Interviewer: What is the target, and what does its site look like? These are the two sequences at the outset, each numbered straight along its chain.
Target: MKSIDVVMVRVYITEASHLLDKVVNYLTKEVKIRGFSVFRAISGAGDSGKHSSFLLDLSLDLPLTIEFFDSKEKVEMALDYLSTIIKHEHIVFWDAKAND
Starting binder, a nanobody: QVKLQQSGGGLVQPGGSLRLSCAASESVSSGYRRGWYRQAPGNQRELVATIIGDEFTRYADSVKGRFTISRDNAKNTVYLQMNNLEPGDTAVYYCNLIEALGFDESVEYWGQGTQVTVSS

Computed backbone of the complex, before any changes:
Amino acid sequence: MKSIDVVMVRVYITEASHLLDKVVNYLTKEVKIRGFSVFRAISGAGDSGKHSSFLLDLSLDLPLTIEFFDSKEKVEMALDYLSTIIKHEHIVFWDAKAND
Amino acid sequence: QVKLQQSGGGLVQPGGSLRLSCAASESVSSGYRRGWYRQAPGNQRELVATIIGDEFTRYADSVKGRFTISRDNAKNTVYLQMNNLEPGDTAVYYCNLIEALGFDESVEYWGQGTQVTVSS
């Protein structure tokens, strides 16, 4: 079994930012990444406050995480755009291995 | 409030090299997108290179393999090493820094411009 080098990326946004569709469209239509997932947090906290869906908070601040991985080249293309619209501390990435 | 100070341009013969510098007036996150653009007379400003963090770089096709963007975080400075220069590289070079604010908003900071002239 051969492994390949990839870069994993997580982007943390909220529903109130209205960035989900814009990010997903860029990743799928322009970068053409191999895949992505969107996670909705049950609870969270950050620089602007605490967020929780468990308390039936109807705030548009509900945390969302967009996760994807691909080759370094595609991740570079993705980050080149995403860094212009998403705060830098809300983008996390790391090197990983994936099965070929 | 962030000011970008450029240096390193000038006149060079074809095949020569120059190194441009762009120093930020204060410490900035390596996660901000920093880059170089250029504008020749009569043309629109075009992207040359960008860097995010220490390792995510992109280049215009016309300079790939000849130009290298890099950074020195201790000096809050990004560099553009330009090798094998051609007359078509003659332009005013501008560095920039983009601070994304979230909500699809950003602040762009631009350097003052540095003339690069490649002539025989």
């Amino acid at each position: 079994m051969k492994s390949i080098d990839v870069v994993m990326v997580r982007v943390y946004i909220t529903e109130a930012s209205h960035l989900l569709d814009k990010v997903v469209n860029y990743l799928t239509k322009e970068v053409k990444i191999r895949g992505f997932s969107v996670f909705r947090a049950i609870s969270g906290a950050g620089d602007s406050g605490k967020h929780s869906s468990f308390l039936l908070d109807l705030s548009l601040d509900l945390p969302l995480t967009i996760e994807f991985f691909d080759s370094k080249e595609k991740v570079e293309m993705a980050l080149d755009y995403l860094s212009t619209i998403i705060k830098h501390e809300h983008i996390v990435f790391w090197d990983a291995k994936a099965n070929d | 409030q962030v000011k970008l100070q450029q240096s390193g341009g000038g006149l060079v013969q074809p095949g020569g090299s120059l190194r441009l510098s762009c120093a930020a007036s204060e410490s900035v996150s390596s996660g901000y997108r920093r880059g170089w653009y250029r504008q020749a007379p009569g043309n629109q400003r075009e992207l040359v290179a960008t860097i995010i963090g220490d390792e995510f770089t992109r280049y215009a096709d016309s300079v790939k393999g000849r130009f290298t963007i890099s950074r020195d975080n201790a000096k809050n400075t990004v560099y553009l090493q330009m090798n094998n220069l051609e007359p078509g590289d003659t332009a005013v070079y501008y560095c920039n820094l983009i601070e994304a604010l979230g909500f699809d908003e950003s602040v762009e900071y631009w350097g003052q411009g540095t003339q690069v002239t490649v002539s025989s």

Designer: The target is a bacterial protein with a DUF190 domain, and the sequence may be only one domain of it. The site is mostly helical. Its center is greasy, with Val7, Val75, Leu79 and Phe93, and charged residues surround it: Lys22, Lys72, Glu76 and Asp80. Beside it runs a stretch from Ser83 to His88. The structures are predicted, and the binding verdicts are computed from their interfaces; nothing here is measured.

Interviewer: The first step is p.Arg58Asp, in the binder's CDR2. What does Arg58 touch, and in what direction, if any, would the substitution move binding?

Designer: Arg58 lies against the target's Glu76, Met77 and Asp80, and forms a salt bridge with Asp80. The predicted direction is downward, by a large margin, so the starting design remains the parent. The model no longer places the variant reliably. A likely reason is charge: Asp58 would put a negative group near Glu76 and Asp80, which are negative too.

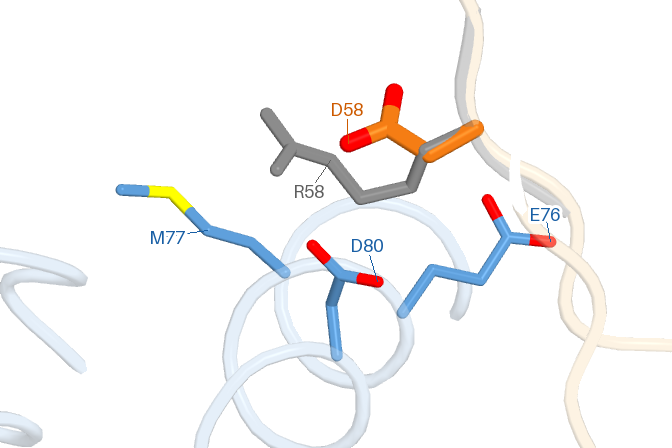
Close-up of p.Arg58Asp laid onto the earlier design's pose, with the old side chain gray, the new one orange and the target's Glu76, Met77 and Asp80 blue. Dashes in these pictures mark polar contacts in a single prediction; only those that persist from model to model count as bonds in the text.

Interviewer: Next is p.Glu55Ser, also in CDR2, where Glu55 rests against the target's Lys72. Where does the variant stand relative to the parent?

Designer: Level with it, by prediction, so the substitution is not kept. Ser55 makes only slight contact with Lys72 and Glu76. Glu55 has no modelled salt bridge to Lys72 in this parent, which may be why so little is lost.

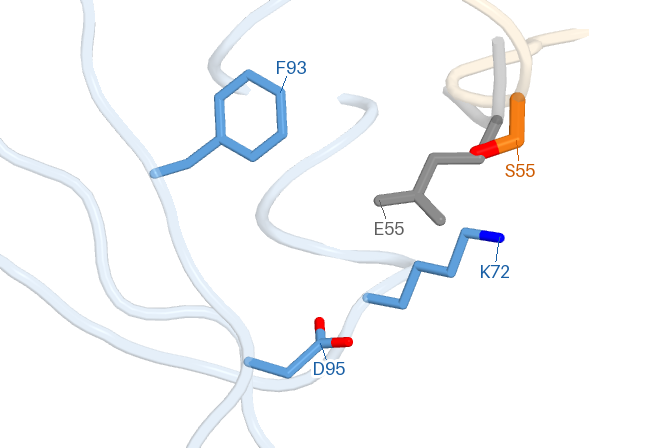
Close-up of p.Glu55Ser with the target's Lys72, Phe93 and Asp95.

Interviewer: The third step pairs two CDR3 substitutions, p.Ile98Asn/p.Ser106Arg. Ile98 sits on the target's Thr84, and Ser106 just reaches the same residue. Does the variant hold on more tightly?

Designer: Seemingly not; its predicted grip loosens badly, and the parent stands. No trustworthy placement comes out of the model, so there are no new contacts to read. Asn98 gives up a greasy side chain and Arg106 adds bulk and charge. Either could be to blame, and this step can't separate them.

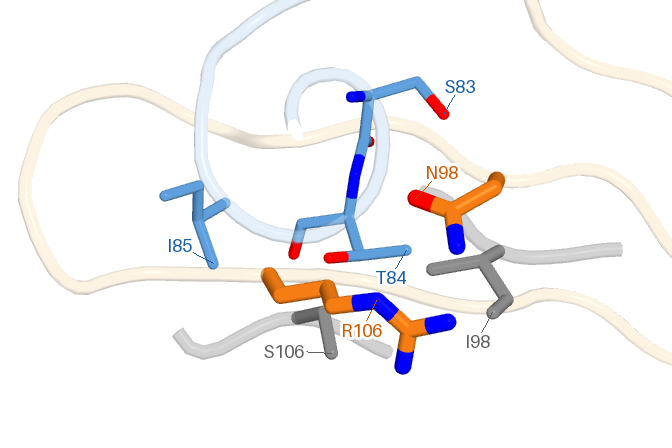
Close-up of p.Ile98Asn/p.Ser106Arg with the target's Ser83, Thr84 and Ile85.

Interviewer: Now p.Phe103Asp, again in CDR3. Phe103 lies on the target's Ala16 and Ser17. Does the change strengthen binding?

Designer: Yes, it is predicted to strengthen it, and p.Phe103Asp is carried into the new parent. Asp103 still touches Ser17, while the neighboring Asp104 gains a backbone-to-backbone hydrogen bond with the target's Ile85. Perhaps a smaller, polar side chain suits the spot beside Ser17 better than a large aromatic one.

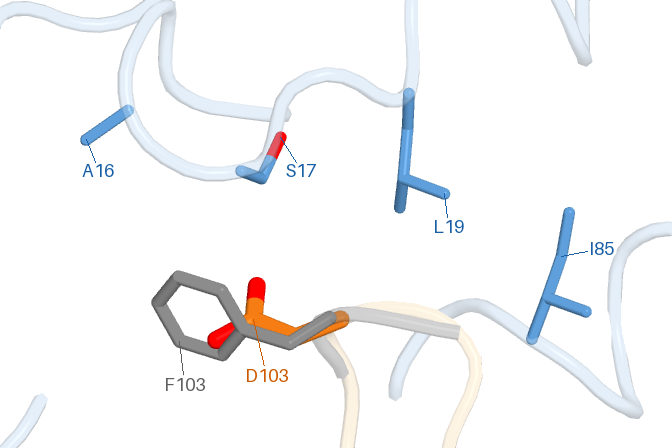
Close-up of p.Phe103Asp with the target's Ala16, Ser17, Leu19 and Ile85.

Interviewer: The next step is p.Leu101Tyr/p.Gly102Ser, at the tip of CDR3. Leu101 grazes the target's Lys87, and Gly102 grazes Ile85, Ile86 and Lys87. In what direction would the pair move binding?

Designer: Downward, according to the prediction, and the parent is unchanged. Tyr101 and Ser102 both make only light contact with Lys87, and Asp104 no longer rests on Lys22. These contacts don't settle the cause, nor which substitution matters more.

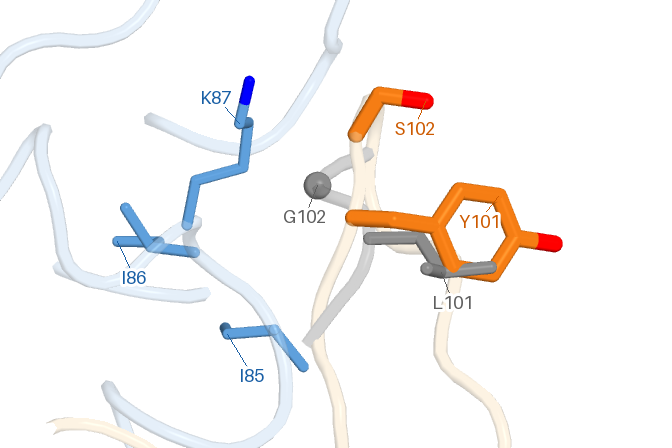
Close-up of p.Leu101Tyr/p.Gly102Ser with the target's Ile85, Ile86 and Lys87.

Interviewer: Then p.Ile52Val/p.Ser106Asn, one in CDR2 and one in CDR3. Ile52 sits on the target's Leu79 and Ser83; Ser106 grazes Thr84. Where does this variant stand?

Designer: Ahead of the parent, by prediction, so both substitutions are kept. Val52 holds the same contacts as Ile52. Asn106 makes a side-chain hydrogen bond to the backbone of Thr84, and Glu55 now forms a salt bridge with Lys72. The new bond at 106 is a plausible source of the gain, though the two changes arrive together.

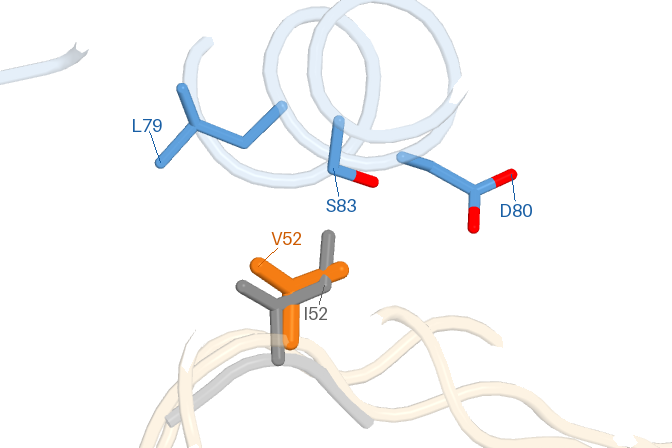
Close-up of p.Ile52Val with the target's Leu79, Asp80 and Ser83.

Interviewer: Step seven is p.Thr50Ile, in CDR2. Thr50 hydrogen-bonds to the target's Asp80. Does the variant hold on more tightly?

Designer: Seemingly not; the predicted grip loosens by a wide margin, and Thr50 stays in the parent. Ile50 still lies against Asp80 but can't hydrogen-bond to it through its side chain. A greasy group facing an acid is a likely mismatch.

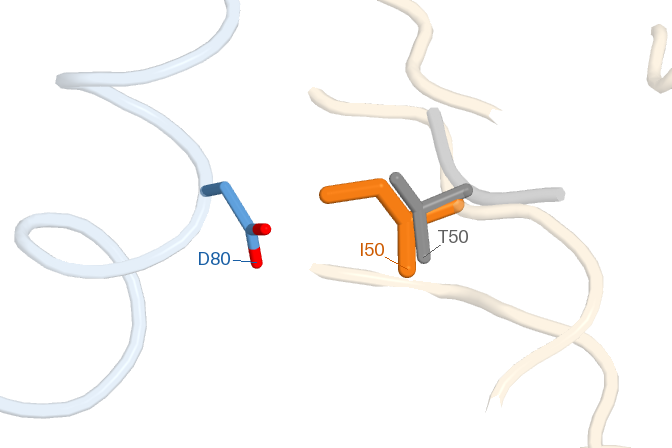
Close-up of p.Thr50Ile with the target's Asp80.

Interviewer: Back to CDR3 with p.Leu101Ser/p.Asp104Gly. Leu101 grazes Lys87. Asp104 touches Leu19 and Lys22, with a salt bridge to Lys22 and a backbone pairing with Ile85. Does the pair strengthen binding?

Designer: No, predicted binding stays about the same, and the parent is kept as it is. Ser101 still grazes Lys87. Gly104 keeps the backbone pairing with Ile85 but has no side chain to reach Lys22. The salt bridge may therefore add little, unless the other change offsets its loss.

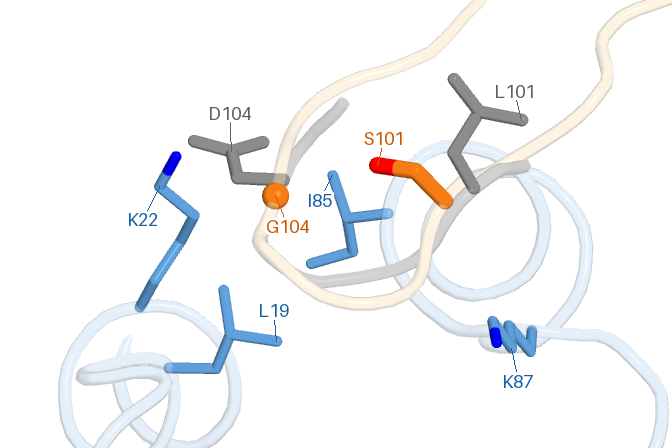
Close-up of p.Leu101Ser/p.Asp104Gly with the target's Leu19, Lys22, Ile85 and Lys87.

Interviewer: Next, p.Ser29Tyr/p.Ile98His. Ser29, in CDR1, touches the target's His88 and hydrogen-bonds to it; Ile98 sits on Thr84. Which way does binding go?

Designer: Sharply downward in the prediction, so neither substitution is taken up. Tyr29 still lies on His88 but without the hydrogen bond, and His98 still touches Thr84. Contacts this similar don't account for so large a drop. The more polar side chain at 98 is one suspect, and the bulk at 29 is another.

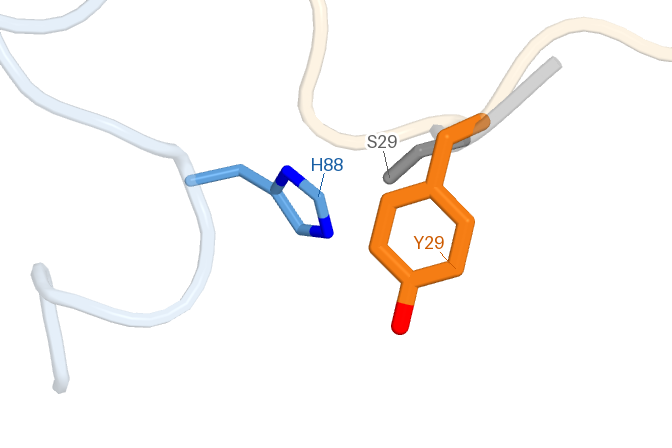
Close-up of p.Ser29Tyr with the target's His88.

Interviewer: Now a single CDR3 substitution, p.Ala100Gly. Ala100 touches the target's Thr84, Ile85 and Ile86. Where does the variant stand relative to the parent?

Designer: Behind it, as modelled, and Ala100 is retained. Gly100 pairs through its backbone with Ser83, and the backbone bond to Ile85 shifts from Asp104 to Gly102. What disappears is alanine's small greasy side chain, and the new backbone bonds apparently don't make up for it.

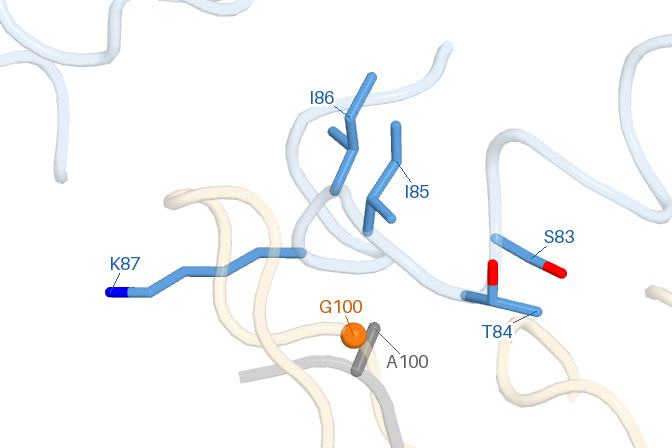
Close-up of p.Ala100Gly with the target's Ser83, Thr84, Ile85, Ile86 and Lys87.

Interviewer: The next step is p.Ile98Leu/p.Glu105Asp. Ile98 sits on Thr84, and Glu105 only grazes it. Is the hold any tighter?

Designer: Seemingly not; the grip is predicted to loosen, and the parent carries on unaltered. Leu98 and Asp105 keep their predecessors' contacts, and the binder's Arg33 even gains one with Thr84. The contacts don't explain the loss. Leucine is as greasy as isoleucine, so shape could matter at 98, but the change at 105 clouds that reading.

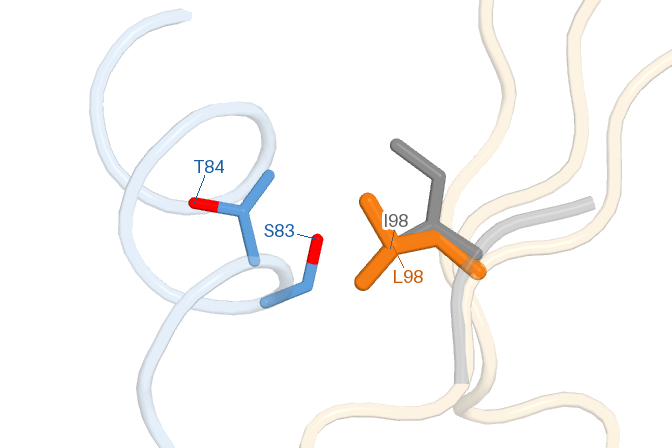
Close-up of p.Ile98Leu with the target's Ser83 and Thr84.

Interviewer: Then p.Gly31Phe/p.Glu55Ser. Gly31, in CDR1, grazes the target's Ser83 and His88. Glu55 now has its salt bridge with Lys72. Does the pair strengthen binding?

Designer: No, the prediction leaves binding about where it is, and the parent keeps Gly31 and Glu55. Phe31 spreads over Leu79, His88, Ile91 and Phe93, while Ser55 swaps the salt bridge for a hydrogen bond to Lys72. The added aromatic contact brings no visible net gain; it may be offsetting a loss elsewhere.

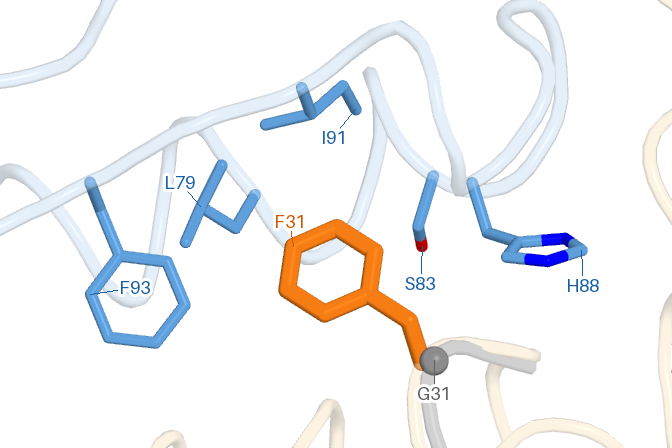
Close-up of p.Gly31Phe with the target's Leu79, Ser83, His88, Ile91 and Phe93.

Interviewer: The following step is p.Thr50Arg/p.Glu55Ser. Thr50 hydrogen-bonds to Asp80, and Glu55 bridges to Lys72. What direction does binding take?

Designer: Upward, by prediction, and both substitutions enter the new parent. Arg50 forms a salt bridge with Asp80, and Ser55 hydrogen-bonds to Lys72. Arg33 gains contact with Thr84, while Ala100 lets go of Ile85. Since p.Glu55Ser alone is level in an earlier parent, Arg50 is the likelier contributor: its positive charge suits the acid.

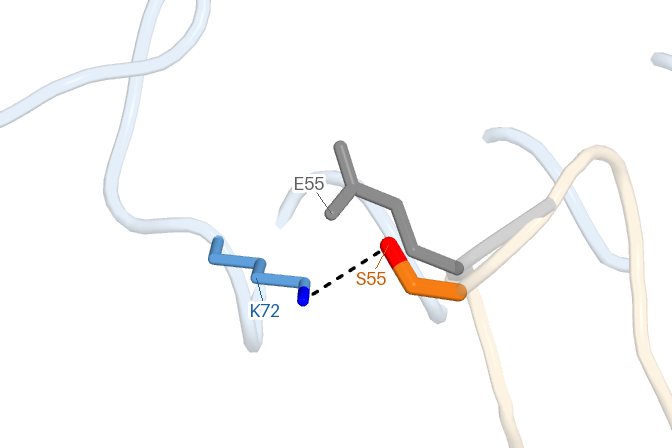
Close-up of p.Glu55Ser with the target's Lys72.

Interviewer: Now p.Ser29Ala, in CDR1. Ser29 touches His88 and hydrogen-bonds to it. Where does the variant stand?

Designer: Level with the parent, by prediction, so Ser29 stays. Ala29 still touches His88 but gives up the hydrogen bond. That bond appears to be worth little here, and a small side chain seems to be enough.

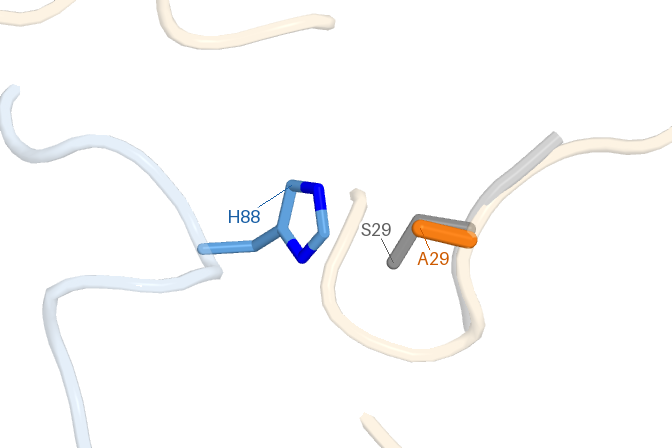
Close-up of p.Ser29Ala with the target's His88.

Interviewer: Next comes p.Arg58Lys/p.Asp103Leu. Arg58 forms its salt bridge with Asp80; Asp103 grazes Ser17, Leu19 and Ile85. Does the variant hold on more tightly?

Designer: Seemingly not; the predicted grip is far looser, and the parent keeps both residues. The model gives no dependable placement. Lys58 preserves the positive charge, so charge alone can't explain the result. Leu103 replaces a polar side chain with a greasy one, and the blame can't be divided between them.

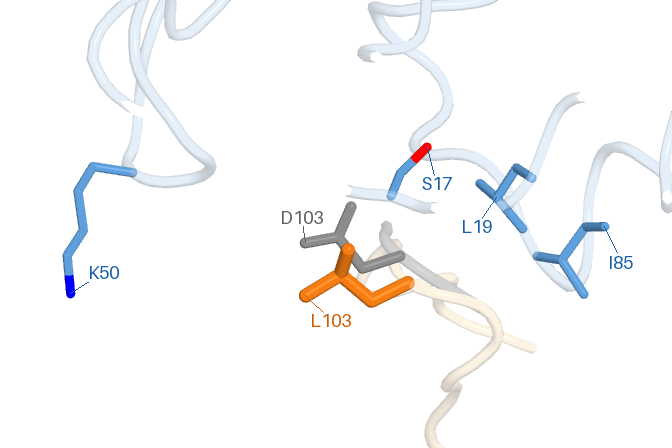
Close-up of p.Asp103Leu with the target's Ser17, Leu19, Lys50 and Ile85.

Interviewer: Then p.Gly31Ile/p.Asn106Ser. Gly31 grazes Ser83 and His88, and Asn106 hydrogen-bonds to the backbone of Thr84. Does this strengthen binding?

Designer: No, binding is predicted to get weaker, and the parent is left alone. Ile31 gains contact with His88 and Phe93, but Ser106 merely grazes Thr84. The lost hydrogen bond is a reasonable suspect, though Ile31 could also contribute.

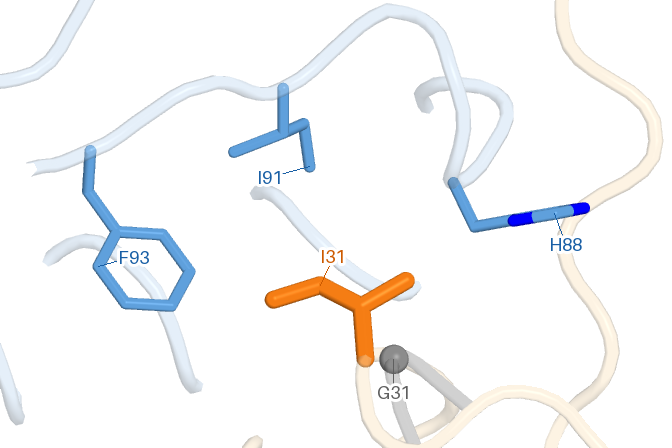
Close-up of p.Gly31Ile with the target's His88, Ile91 and Phe93.

Interviewer: Now p.Phe56Glu, in CDR2. Phe56 lies among the target's Val7, Lys72, Val75, Glu76, Leu79 and Phe93. Which direction?

Designer: Downward, and the predicted drop is large, so Phe56 stays. The model can't settle on a placement for the variant. Putting a charged side chain where an aromatic one meets Val7, Val75, Leu79 and Phe93 is the probable cause.

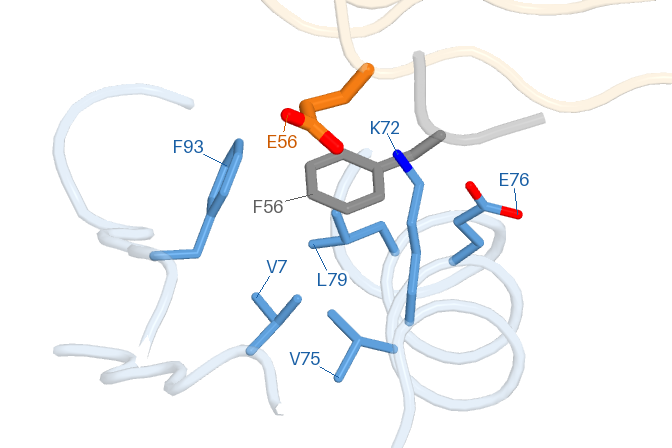
Close-up of p.Phe56Glu with the target's Val7, Lys72, Val75, Glu76, Leu79 and Phe93.

Interviewer: And p.Gly102Asp/p.Asn106Thr, both in CDR3? Gly102 grazes Ile85, Ile86 and Lys87, while Asn106 hydrogen-bonds to the backbone of Thr84. Where does the variant stand?

Designer: Behind the parent, by prediction, and neither substitution is adopted. Asp102 gains a salt bridge with Lys87 and Ala100 regains Ile85. Against that, Thr106 only grazes Thr84, and Asp104 loses its backbone pairing with Ile85. The lost hydrogen bonds may outweigh the new salt bridge, but the two substitutions can't be judged apart.

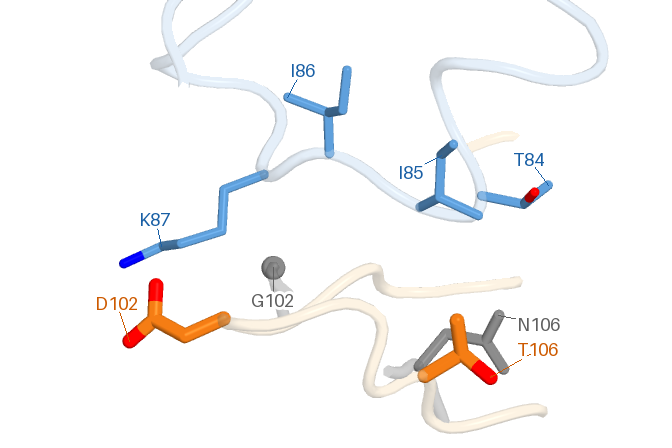
Close-up of p.Gly102Asp/p.Asn106Thr with the target's Thr84, Ile85, Ile86 and Lys87.

Interviewer: Which design is the overall best, then?

Designer: The one that takes in p.Thr50Arg/p.Glu55Ser, on top of p.Phe103Asp and p.Ile52Val/p.Ser106Asn. It is predicted to bind far better than the starting design, with moderate confidence in the modelled interface.
Best design: QVKLQQSGGGLVQPGGSLRLSCAASESVSSGYRRGWYRQAPGNQRELVARIVGDSFTRYADSVKGRFTISRDNAKNTVYLQMNNLEPGDTAVYYCNLIEALGDDENVEYWGQGTQVTVSS

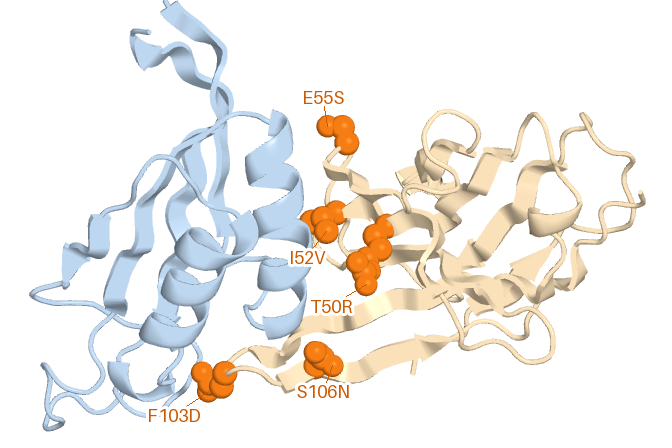
The whole complex, with the target pale blue, the binder pale orange and the side chains that differ from the start shown as orange spheres.

Interviewer: So what does this target want from a binder?

Designer: The predictions favor a greasy anchor ringed by matched polar contacts. At 56, keep a large aromatic side chain for the pocket around Val75, Leu79 and Phe93, and avoid charge there. Around Asp80, favor positive side chains: Arg50 and Arg58 both bridge to it in the best design, as does Arg33, which no step tests. Avoid a greasy residue at 50 and an acid at 58. Even lysine at 58 is doubtful, though it is tried only alongside a change at 103.

In CDR3, the predictions favor isoleucine at 98 and alanine at 100 against Thr84 and its neighbors. Every replacement tried at 98 does worse, always with a partner substitution. At 106, asparagine looks best, for its hydrogen bond to the backbone of Thr84; serine and threonine both lose that bond, again in paired steps. At 103, aspartate is favored over phenylalanine, and leucine is suspect. Glycine at 102 also seems worth keeping, with the same caution about pairs.

Other positions look forgiving. Position 55 accepts glutamate or serine near Lys72, and 29 accepts serine or alanine beside His88. Filling 31 with a bulky greasy side chain adds contacts but no predicted gain. More contact, then, is not the same as better predicted binding: what counts is whether the side chain matches what it faces.